# Designing a minibinder for a DUF732 domain-containing protein from Mycobacteriaceae

Target sequence: MIAVTAPPVARADDASFVDTVHSWGFPQSAPNLVSTAESACYFLRRGRDPQQVLERIERYTRVEADLARQFFTLAIAEFCPQYSGVI

Starting binder: SIRDRRIRRKIRIIQRKLQPLYRKNKRLIKTIQRLGRIVERLEAKAAVGKATRAEIRRAKRLTRRLERLERRLDRVFTAIPILEGRAFRLQAML

Predicted complex (target, then binder):
């Protein structure tokens, strides 16, 4: 168990994902970023159009399209690599 | 200063509101992922004609539950960045 009082801690493998995304300038917290990645994988699993998932990421993170695509690519690689071909 | 104490108090109030949202978000994603795998398996079975009528009914019930959970998840995703942004702007004033 990682003892951090606030915000809630991400697991250790999530930390590398968060560190990378933070290095790109995303201001969101670790749990926010991890949840965004996990939900993207869920919606892909349910068959939602990848463009719609990308647009959801843009709205939620409020970053420009290129950065949102970069996030989405990494999220798939780290959380649901079976979907690497959809974007 | 009195100003800094007021700002720090506002940040703590927001962080206290965020904790249950983080927990709810984590639970919703875990539940949605688990139920989604079950529905995926049942739908694959139905696609090859091997699902019983009970299994088809279960998949439909679980799909409706997933849709409700998805709407709840979207509400949590909307609330979290609003509160985090407010706390971030307050922190910048210190």
């Amino acid at each position: 168990m990682i003892a951090v009082t606030a915000p809630p801690v991400a697991r250790a493998d999530d930390a590398s994902f968060v560190d990378t995304v933070h290095s790109w300038g995303f201001p969101q917290s670790a749990p926010n970023l991890v949840s965004t990645a996990e939900s993207a994988c869920y919606f892909l699993r349910r068959g939602r159009d990848p463009q719609q998932v990308l647009e959801r990421i843009e709205r939620y993170t409020r970053v420009e399209a290129d950065l949102a695509r970069q996030f989405f690519t990494l999220a798939i690689a780290e959380f649901c690599p079976q979907y690497s071909g959809v974007i | 200063s009195i100003r800094d104490r007021r700002i720090r108090r506002k940040i703590r109030i927001i962080q206290r509101k965020l904790q249950p949202l983080y927990r709810k978000n984590k639970r919703l994603i875990k539940t949605i992922q688990r139920l989604g795998r079950i529905v995926e398996r049942l739908e694959a079975k139905a696609a090859v004609g091997k699902a019983t009528r009970a299994e088809i009914r279960r998949a439909k019930r679980l799909t409706r539950r997933l849709e409700r959970l998805e709407r709840r998840l979207d509400r949590v995703f909307t609330a979290i960045p609003i509160l985090e942004g407010r706390a971030f702007r307050l922190q910048a004033m210190l």

All structures and outcomes here come from computation, with interfaces scored rather than tested by experiment.

## 1. Glu40Tyr

Q: Glu40, in the binder's first helix, forms a salt bridge with target Arg45. How does Glu40Tyr fare?

A: It is inferior by the score, and no reliable bound structure emerges. Tyrosine is uncharged, so the missing salt bridge may matter in this early design. The starting binder remains the parent sequence.

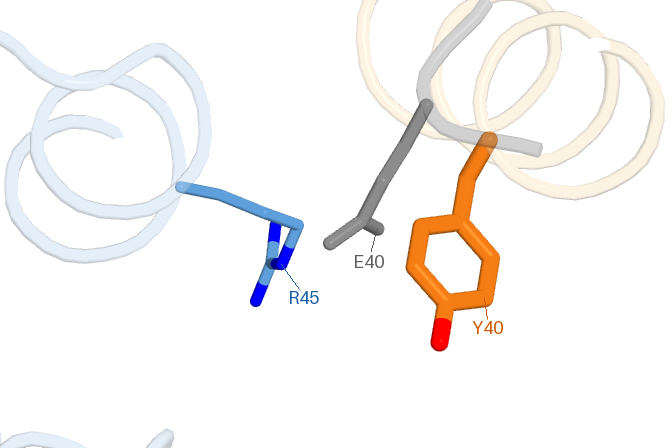
Glu40Tyr near target Arg45, with the old side chain in gray, the new one in orange and target residues in blue. Each close-up shows one of several predicted models, with close polar atoms joined by dashes; only those that persist from model to model count as bonds in the text.

## 2. Thr63Asp + Leu73Ala + Phe77Glu + Glu84Ser

Q: In the binder's second helix, Thr63 and Leu73 graze target Arg46 and Ser39, respectively. Phe77 rests against target Ser35, Thr36, Ser39, Arg56 and Tyr60, while Glu84 hydrogen-bonds to target Ser29 and Asn32. What happens when all four change?

A: The variant is far inferior by the score, with its placement uncertain. Putting a charge in the ring's packing site and shortening a hydrogen-bonding side chain could both hurt, but their effects cannot be separated.

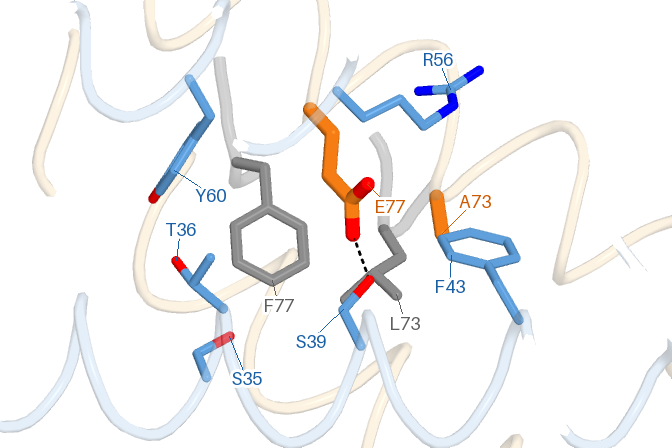
Phe77Glu and Leu73Ala with target Ser35, Thr36, Ser39, Phe43, Arg56 and Tyr60.

## 3. Glu70Ser

Q: Glu70, in the binder's second helix, hydrogen-bonds to target Tyr42 and lies against both Tyr42 and Phe43. Can serine stand in?

A: By the score, Glu70Ser is far inferior, and no dependable complex is predicted. Serine is probably too short to reach these rings, and it lacks glutamate's charge.

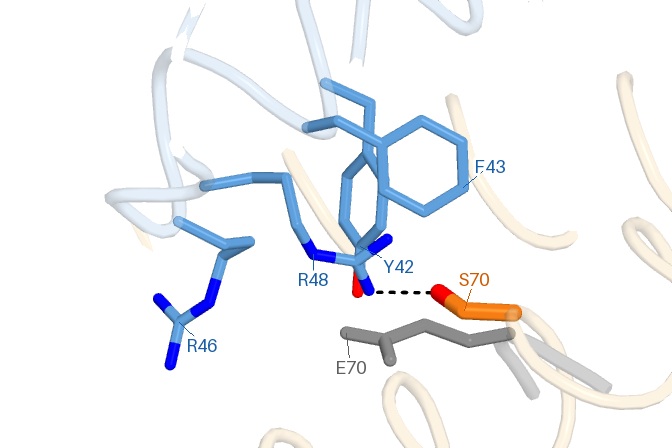
Glu70Ser with target Tyr42, Phe43, Arg46 and Arg48.

## 4. Gln33Asp + Arg37Lys + Glu70Ser + Phe77Thr

Q: Binder Gln33 brushes target Glu38, and binder Arg37 lies against the like-charged target Arg45. What if they mutate along with Glu70 and Phe77, which contact target Tyr42 and Tyr60, among others?

A: This variant is far inferior by the score and has no trustworthy placement. Glu70Ser does similar damage alone, so little can be learned about the other mutations.

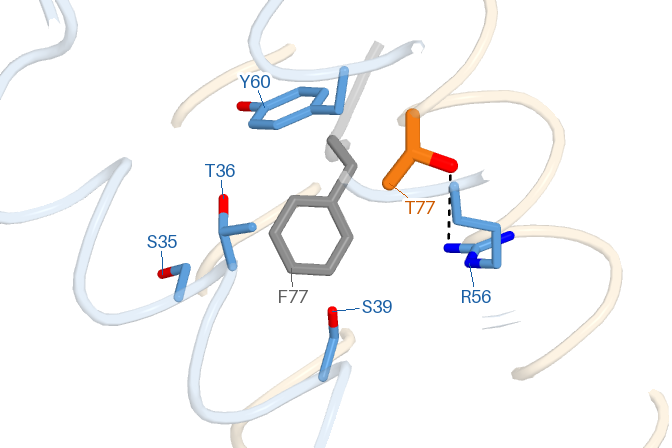
Phe77Thr with target Ser35, Thr36, Ser39, Arg56 and Tyr60.

## 5. Glu43Lys

Q: Glu43, in the binder's first helix, makes only glancing contact with target Arg46. What does reversing its charge do?

A: The result is inferior by the score, and the binding arrangement becomes uncertain. So faint a contact explains little, though lysine may be repelled by the target's nearby arginines.

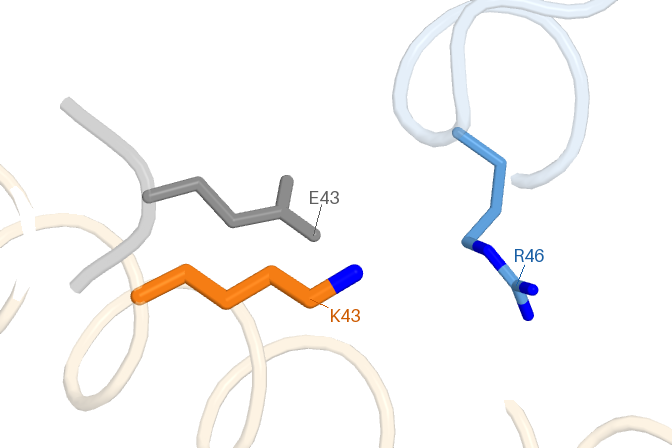
Glu43Lys near target Arg46.

## 6. Gly36Gln + Lys60Arg

Q: Gly36, in the binder's first helix, scarcely meets target Arg45, and Lys60, in the second, has no consistent target contact. How does this pair fare?

A: It is superior by the score and becomes the parent sequence. Gln36 lies against target Tyr42 and Arg46, binder Arg60 still has no steady partner, and binder Arg37 stops packing against target Arg45. Glutamine may fill empty space and favors a helix more than glycine does, although neither mutation is tested alone.

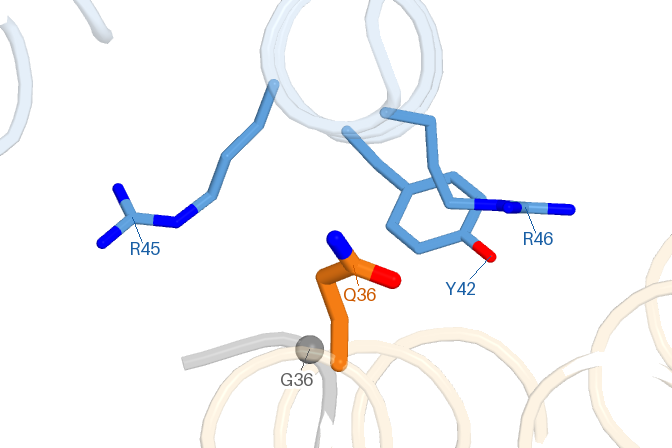
Gly36Gln with target Tyr42, Arg45 and Arg46.

## 7. Glu70Leu + Ile80Phe

Q: Besides contacting target Tyr42 and Phe43, binder Glu70 now forms salt bridges with target Arg46 and Arg48. Binder Ile80 rests on target Asn32. What follows from leucine and phenylalanine here?

A: The score rates the variant far inferior, and its position on the target is unresolved. Leucine can supply neither the hydrogen bond nor the salt bridges, a likely cause, though the bulkier Phe80 may contribute.

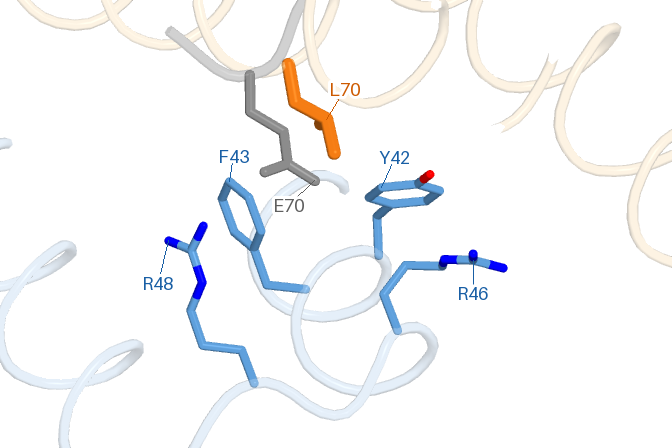
Glu70Leu with target Tyr42, Phe43, Arg46 and Arg48.

## 8. Glu70Gln

Q: Glutamine resembles glutamate in shape and can form hydrogen bonds. How does it perform at binder position 70, facing target Tyr42, Phe43, Arg46 and Arg48?

A: It is far inferior by the score, again without a reliable complex. Since the side chain's length is preserved, the negative charge appears to be what this arginine-rich site needs.

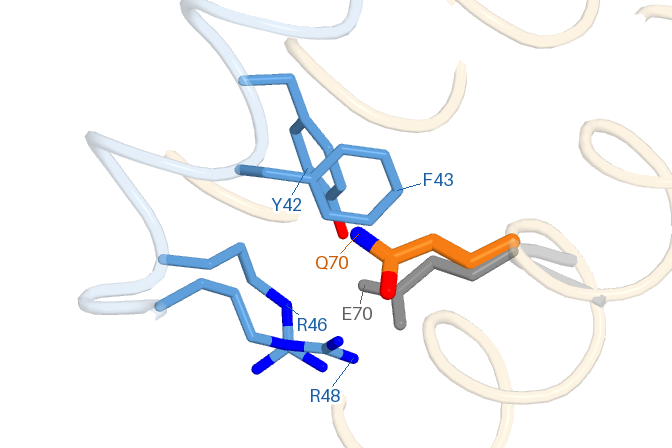
Glu70Gln laid onto the parent sequence's pose, with target Tyr42, Phe43, Arg46 and Arg48.

## 9. Phe77Leu

Q: Binder Phe77 currently lies across target Ser35, Thr36, Ser39 and Tyr60. What does the smaller leucine do?

A: Phe77Leu is superior by the score and is carried forward. Leucine retains only the Tyr60 contact, and binder Ile29 leaves target Ser35. However, binder Leu66 gains packing with target Tyr42, binder Asp74 a salt bridge with target Arg59, and binder Pro81 packing with target Arg62. Removing the rigid ring may let the second helix settle more comfortably.

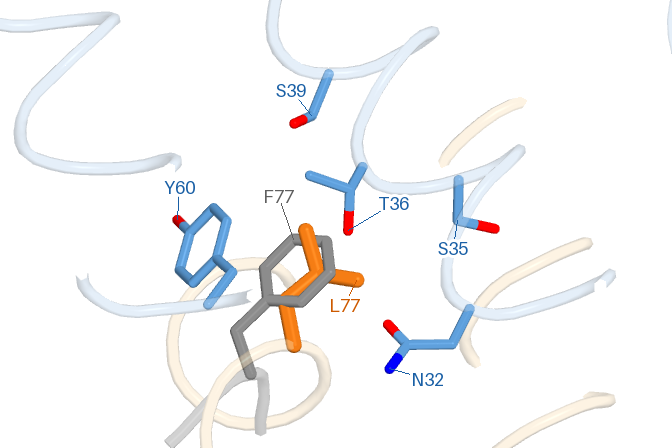
Phe77Leu with target Asn32, Ser35, Thr36, Ser39 and Tyr60.

## 10. Ile32Met

Q: Ile32, in the binder's first helix, sits against target Tyr42. How does methionine compare?

A: By the score it is far superior, giving a new parent sequence. Met32 contacts the same tyrosine. Binder Asn25 and Ile29 gain packing with target Ser35, as does binder Glu84 with target Asn32. Lost are Asn25's hydrogen bond to Ser35, Ile29's contact with target Ser39 and binder Gln36's with Tyr42.

These shifts do not clearly explain so large a gain. A side chain without isoleucine's branch next to the backbone may fit the ring and the helix better.

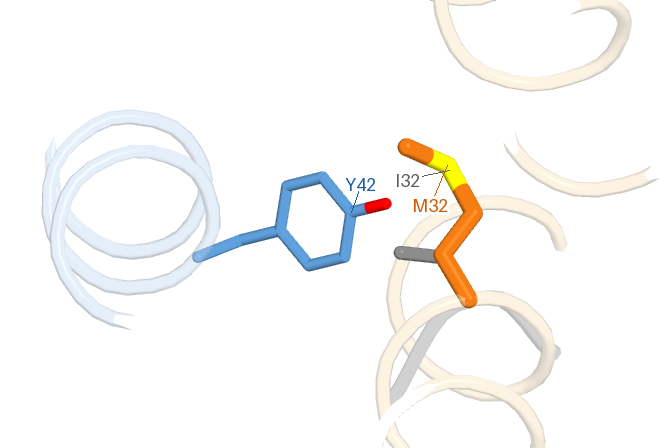
Ile32Met beside target Tyr42.

## 11. Asn25Ala + Gln33Met + Val48Lys + Pro81Met

Q: Binder Asn25 rests on target Ser35, Gln33 skims target Tyr42, Val48 has no steady partner, and Pro81 meets target Arg62. What is the combined effect of these mutations?

A: The variant is superior by the score, and all four enter the parent sequence. Met33 packs against target Cys41 and Tyr42, and Met81 against target Tyr60 and Arg62. Ala25 only grazes Ser35, and Lys48 makes no lasting contact. Binder Asp74 gains a backbone hydrogen bond with Tyr60 but loses its salt bridge to target Arg59, while binder Glu70 loses its bridge to target Arg48.

Better coverage of the tyrosines and removal of a helix-straining proline are plausible reasons, but no single mutation can be credited.

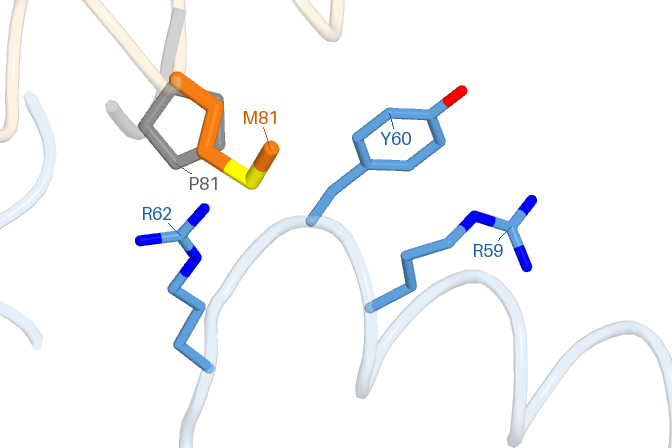
Pro81Met with target Arg59, Tyr60 and Arg62.

## 12. Leu77Ile

Q: Binder Leu77 leans on target Tyr60. Does switching to its isomer matter?

A: The two are comparable by the score, so the parent sequence stays. Ile77 also contacts Tyr60, suggesting that this site tolerates either branching pattern.

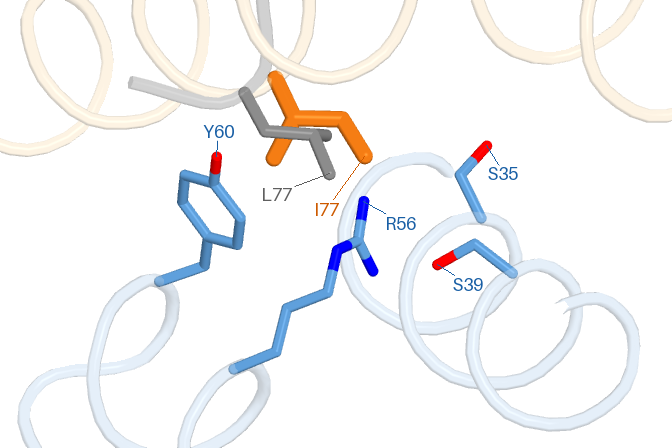
Leu77Ile with target Ser35, Ser39, Arg56 and Tyr60.

## 13. Lys26Glu

Q: Lys26, in the binder's first helix, just brushes target Ser35. How does the opposite charge fare?

A: The score is essentially unchanged, and the mutation is not kept. Glu26 is equally peripheral, which probably explains the indifference, although binder Arg37 regains packing with target Arg45.

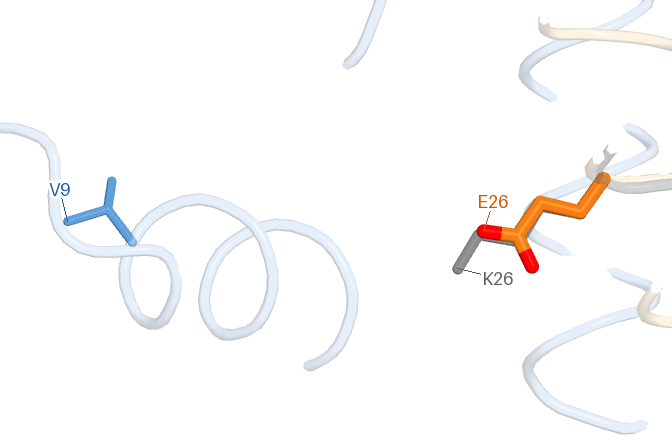
Lys26Glu with target Val9.

## 14. Lys26Ile + Met32Leu + Gln36Asn + Glu40Phe

Q: Binder Lys26 grazes target Ser35, Met32 contacts target Tyr42, Gln36 lies against target Arg45 and Arg46, and Glu40 is salt-bridged to Arg45. What happens when all are replaced?

A: The variant is level with the parent sequence by the score and is set aside. Ile26 remains marginal, Leu32 keeps Tyr42, Asn36 meets Tyr42 and Arg46, and Phe40 has no steady contact. Binder Met33 picks up Arg45, while binder Leu66 moves from Tyr42 to Arg46.

Unlike in variant 1, losing the salt bridge carries no net cost. The improved interface may depend on it less, or the other mutations may compensate.

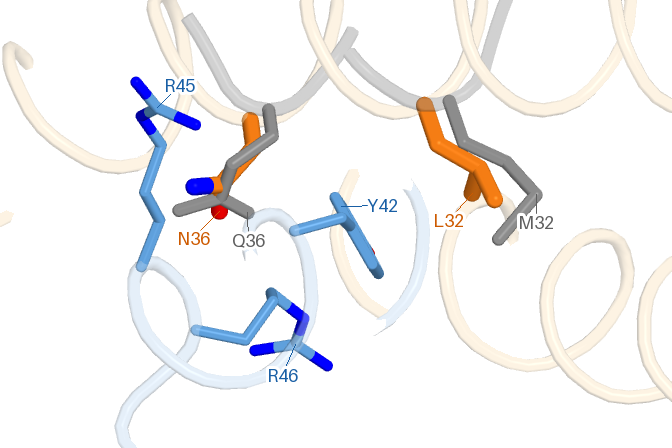
Gln36Asn and Met32Leu with target Tyr42, Arg45 and Arg46.

## 15. Leu66Met

Q: Leu66, in the binder's second helix, rests against target Tyr42. What does methionine do here?

A: It is about equal by the score, so leucine stays. Met66 packs against target Arg46 instead, apparently trading one contact for another of similar value.

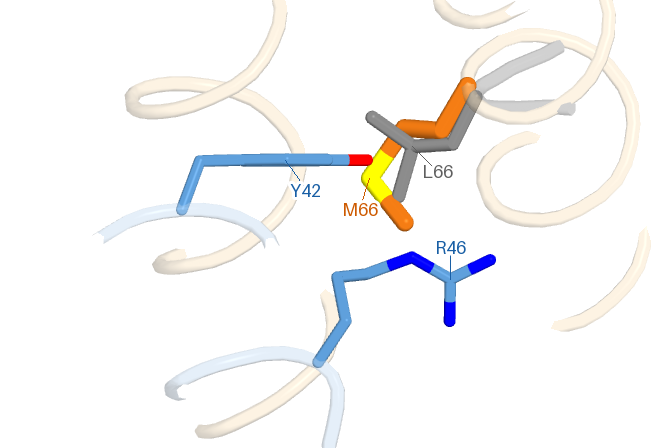
Leu66Met with target Tyr42 and Arg46.

## 16. Leu77Val

Q: How does the shorter valine perform in place of binder Leu77, beside target Tyr60?

A: The score shows no clear difference, and the parent sequence stands. Val77 still reaches Tyr60. Binder Asp74 loses its hydrogen bonds with that tyrosine and binder Met33 its contact with target Cys41, while binder Leu66 gains target Arg46. A small nonpolar side chain seems sufficient.

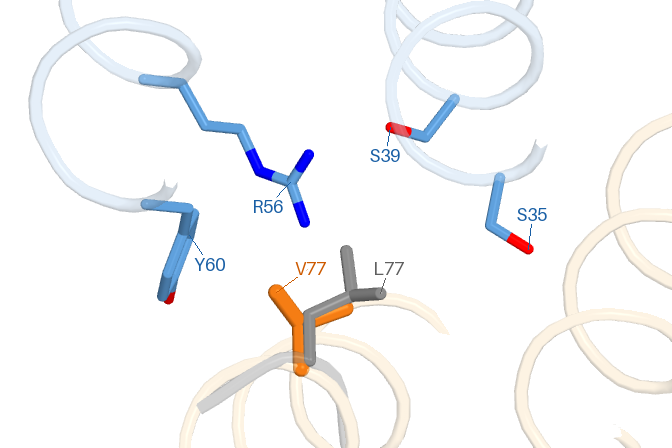
Leu77Val with target Ser35, Ser39, Arg56 and Tyr60.

## 17. Arg37Val + Glu40Ser + Leu77Lys + Ile80Leu

Q: Binder Arg37 sits near the like-charged target Arg45, with which binder Glu40 forms a salt bridge. Binder Leu77 and Ile80 contact target Tyr60 and Asn32, respectively. How does this combination fare?

A: It is on a par with the parent sequence by the score and is not adopted. Val37 and Ser40 have no steady contacts, so a repulsion and an attraction disappear together and may cancel. Lys77 packs against target Thr36 and Tyr60 and hydrogen-bonds to target Asn32, Ser35 and Thr36, its slender chain apparently suiting the ring and its tip the polar neighbors. Leu80 keeps Asn32, and binder Leu66 gains target Arg46.

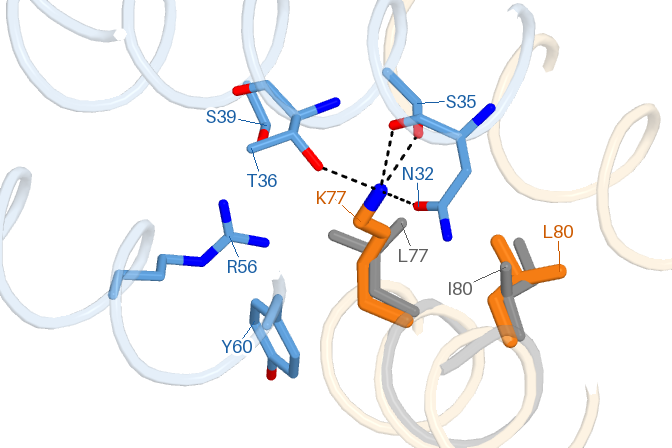
Leu77Lys and Ile80Leu with target Asn32, Ser35, Thr36, Ser39, Arg56 and Tyr60.

## What the predictions favor

Variant 11 is the best overall, far superior to the starting binder by the score, with a confidently predicted interface. It carries Asn25Ala + Ile32Met + Gln33Met + Gly36Gln + Val48Lys + Lys60Arg + Phe77Leu + Pro81Met.

Final binder: SIRDRRIRRKIRIIQRKLQPLYRKAKRLIKTMMRLQRIVERLEAKAAKGKATRAEIRRARRLTRRLERLERRLDRVLTAIMILEGRAFRLQAML

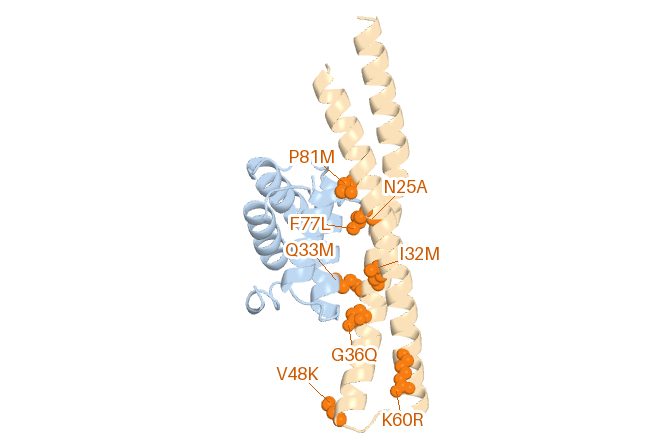
The final complex, with the target pale blue, the binder pale orange and side chains that differ from the start shown as orange spheres.

The predictions favor a binder that surrounds target Tyr42. Glutamate at binder position 70 is the clearest requirement, hydrogen-bonding to that tyrosine and pairing with target Arg46. Flexible nonpolar side chains at binder positions 32, 33 and 66 cover the ring, with methionine at 32 the best-supported gain. Binder Gln36 extends the contact to target Arg45 and Arg46.

Around target Tyr60, the predictions favor leucine, isoleucine or valine at binder position 77, flanked by Met81 and by Asp74, which pairs with target Arg56. Lysine at 77 is tolerated in combination. Binder Glu84 adds hydrogen bonds to target Ser29 and Asn32, though its contribution is never isolated.

Above all, avoid removing the negative charge at binder position 70. Lysine at 43 and tyrosine at 40 are disfavored in the starting binder, although Glu40 can later be replaced alongside other mutations. At 77, phenylalanine touches more of the target than leucine does, yet the predictions prefer the smaller side chain.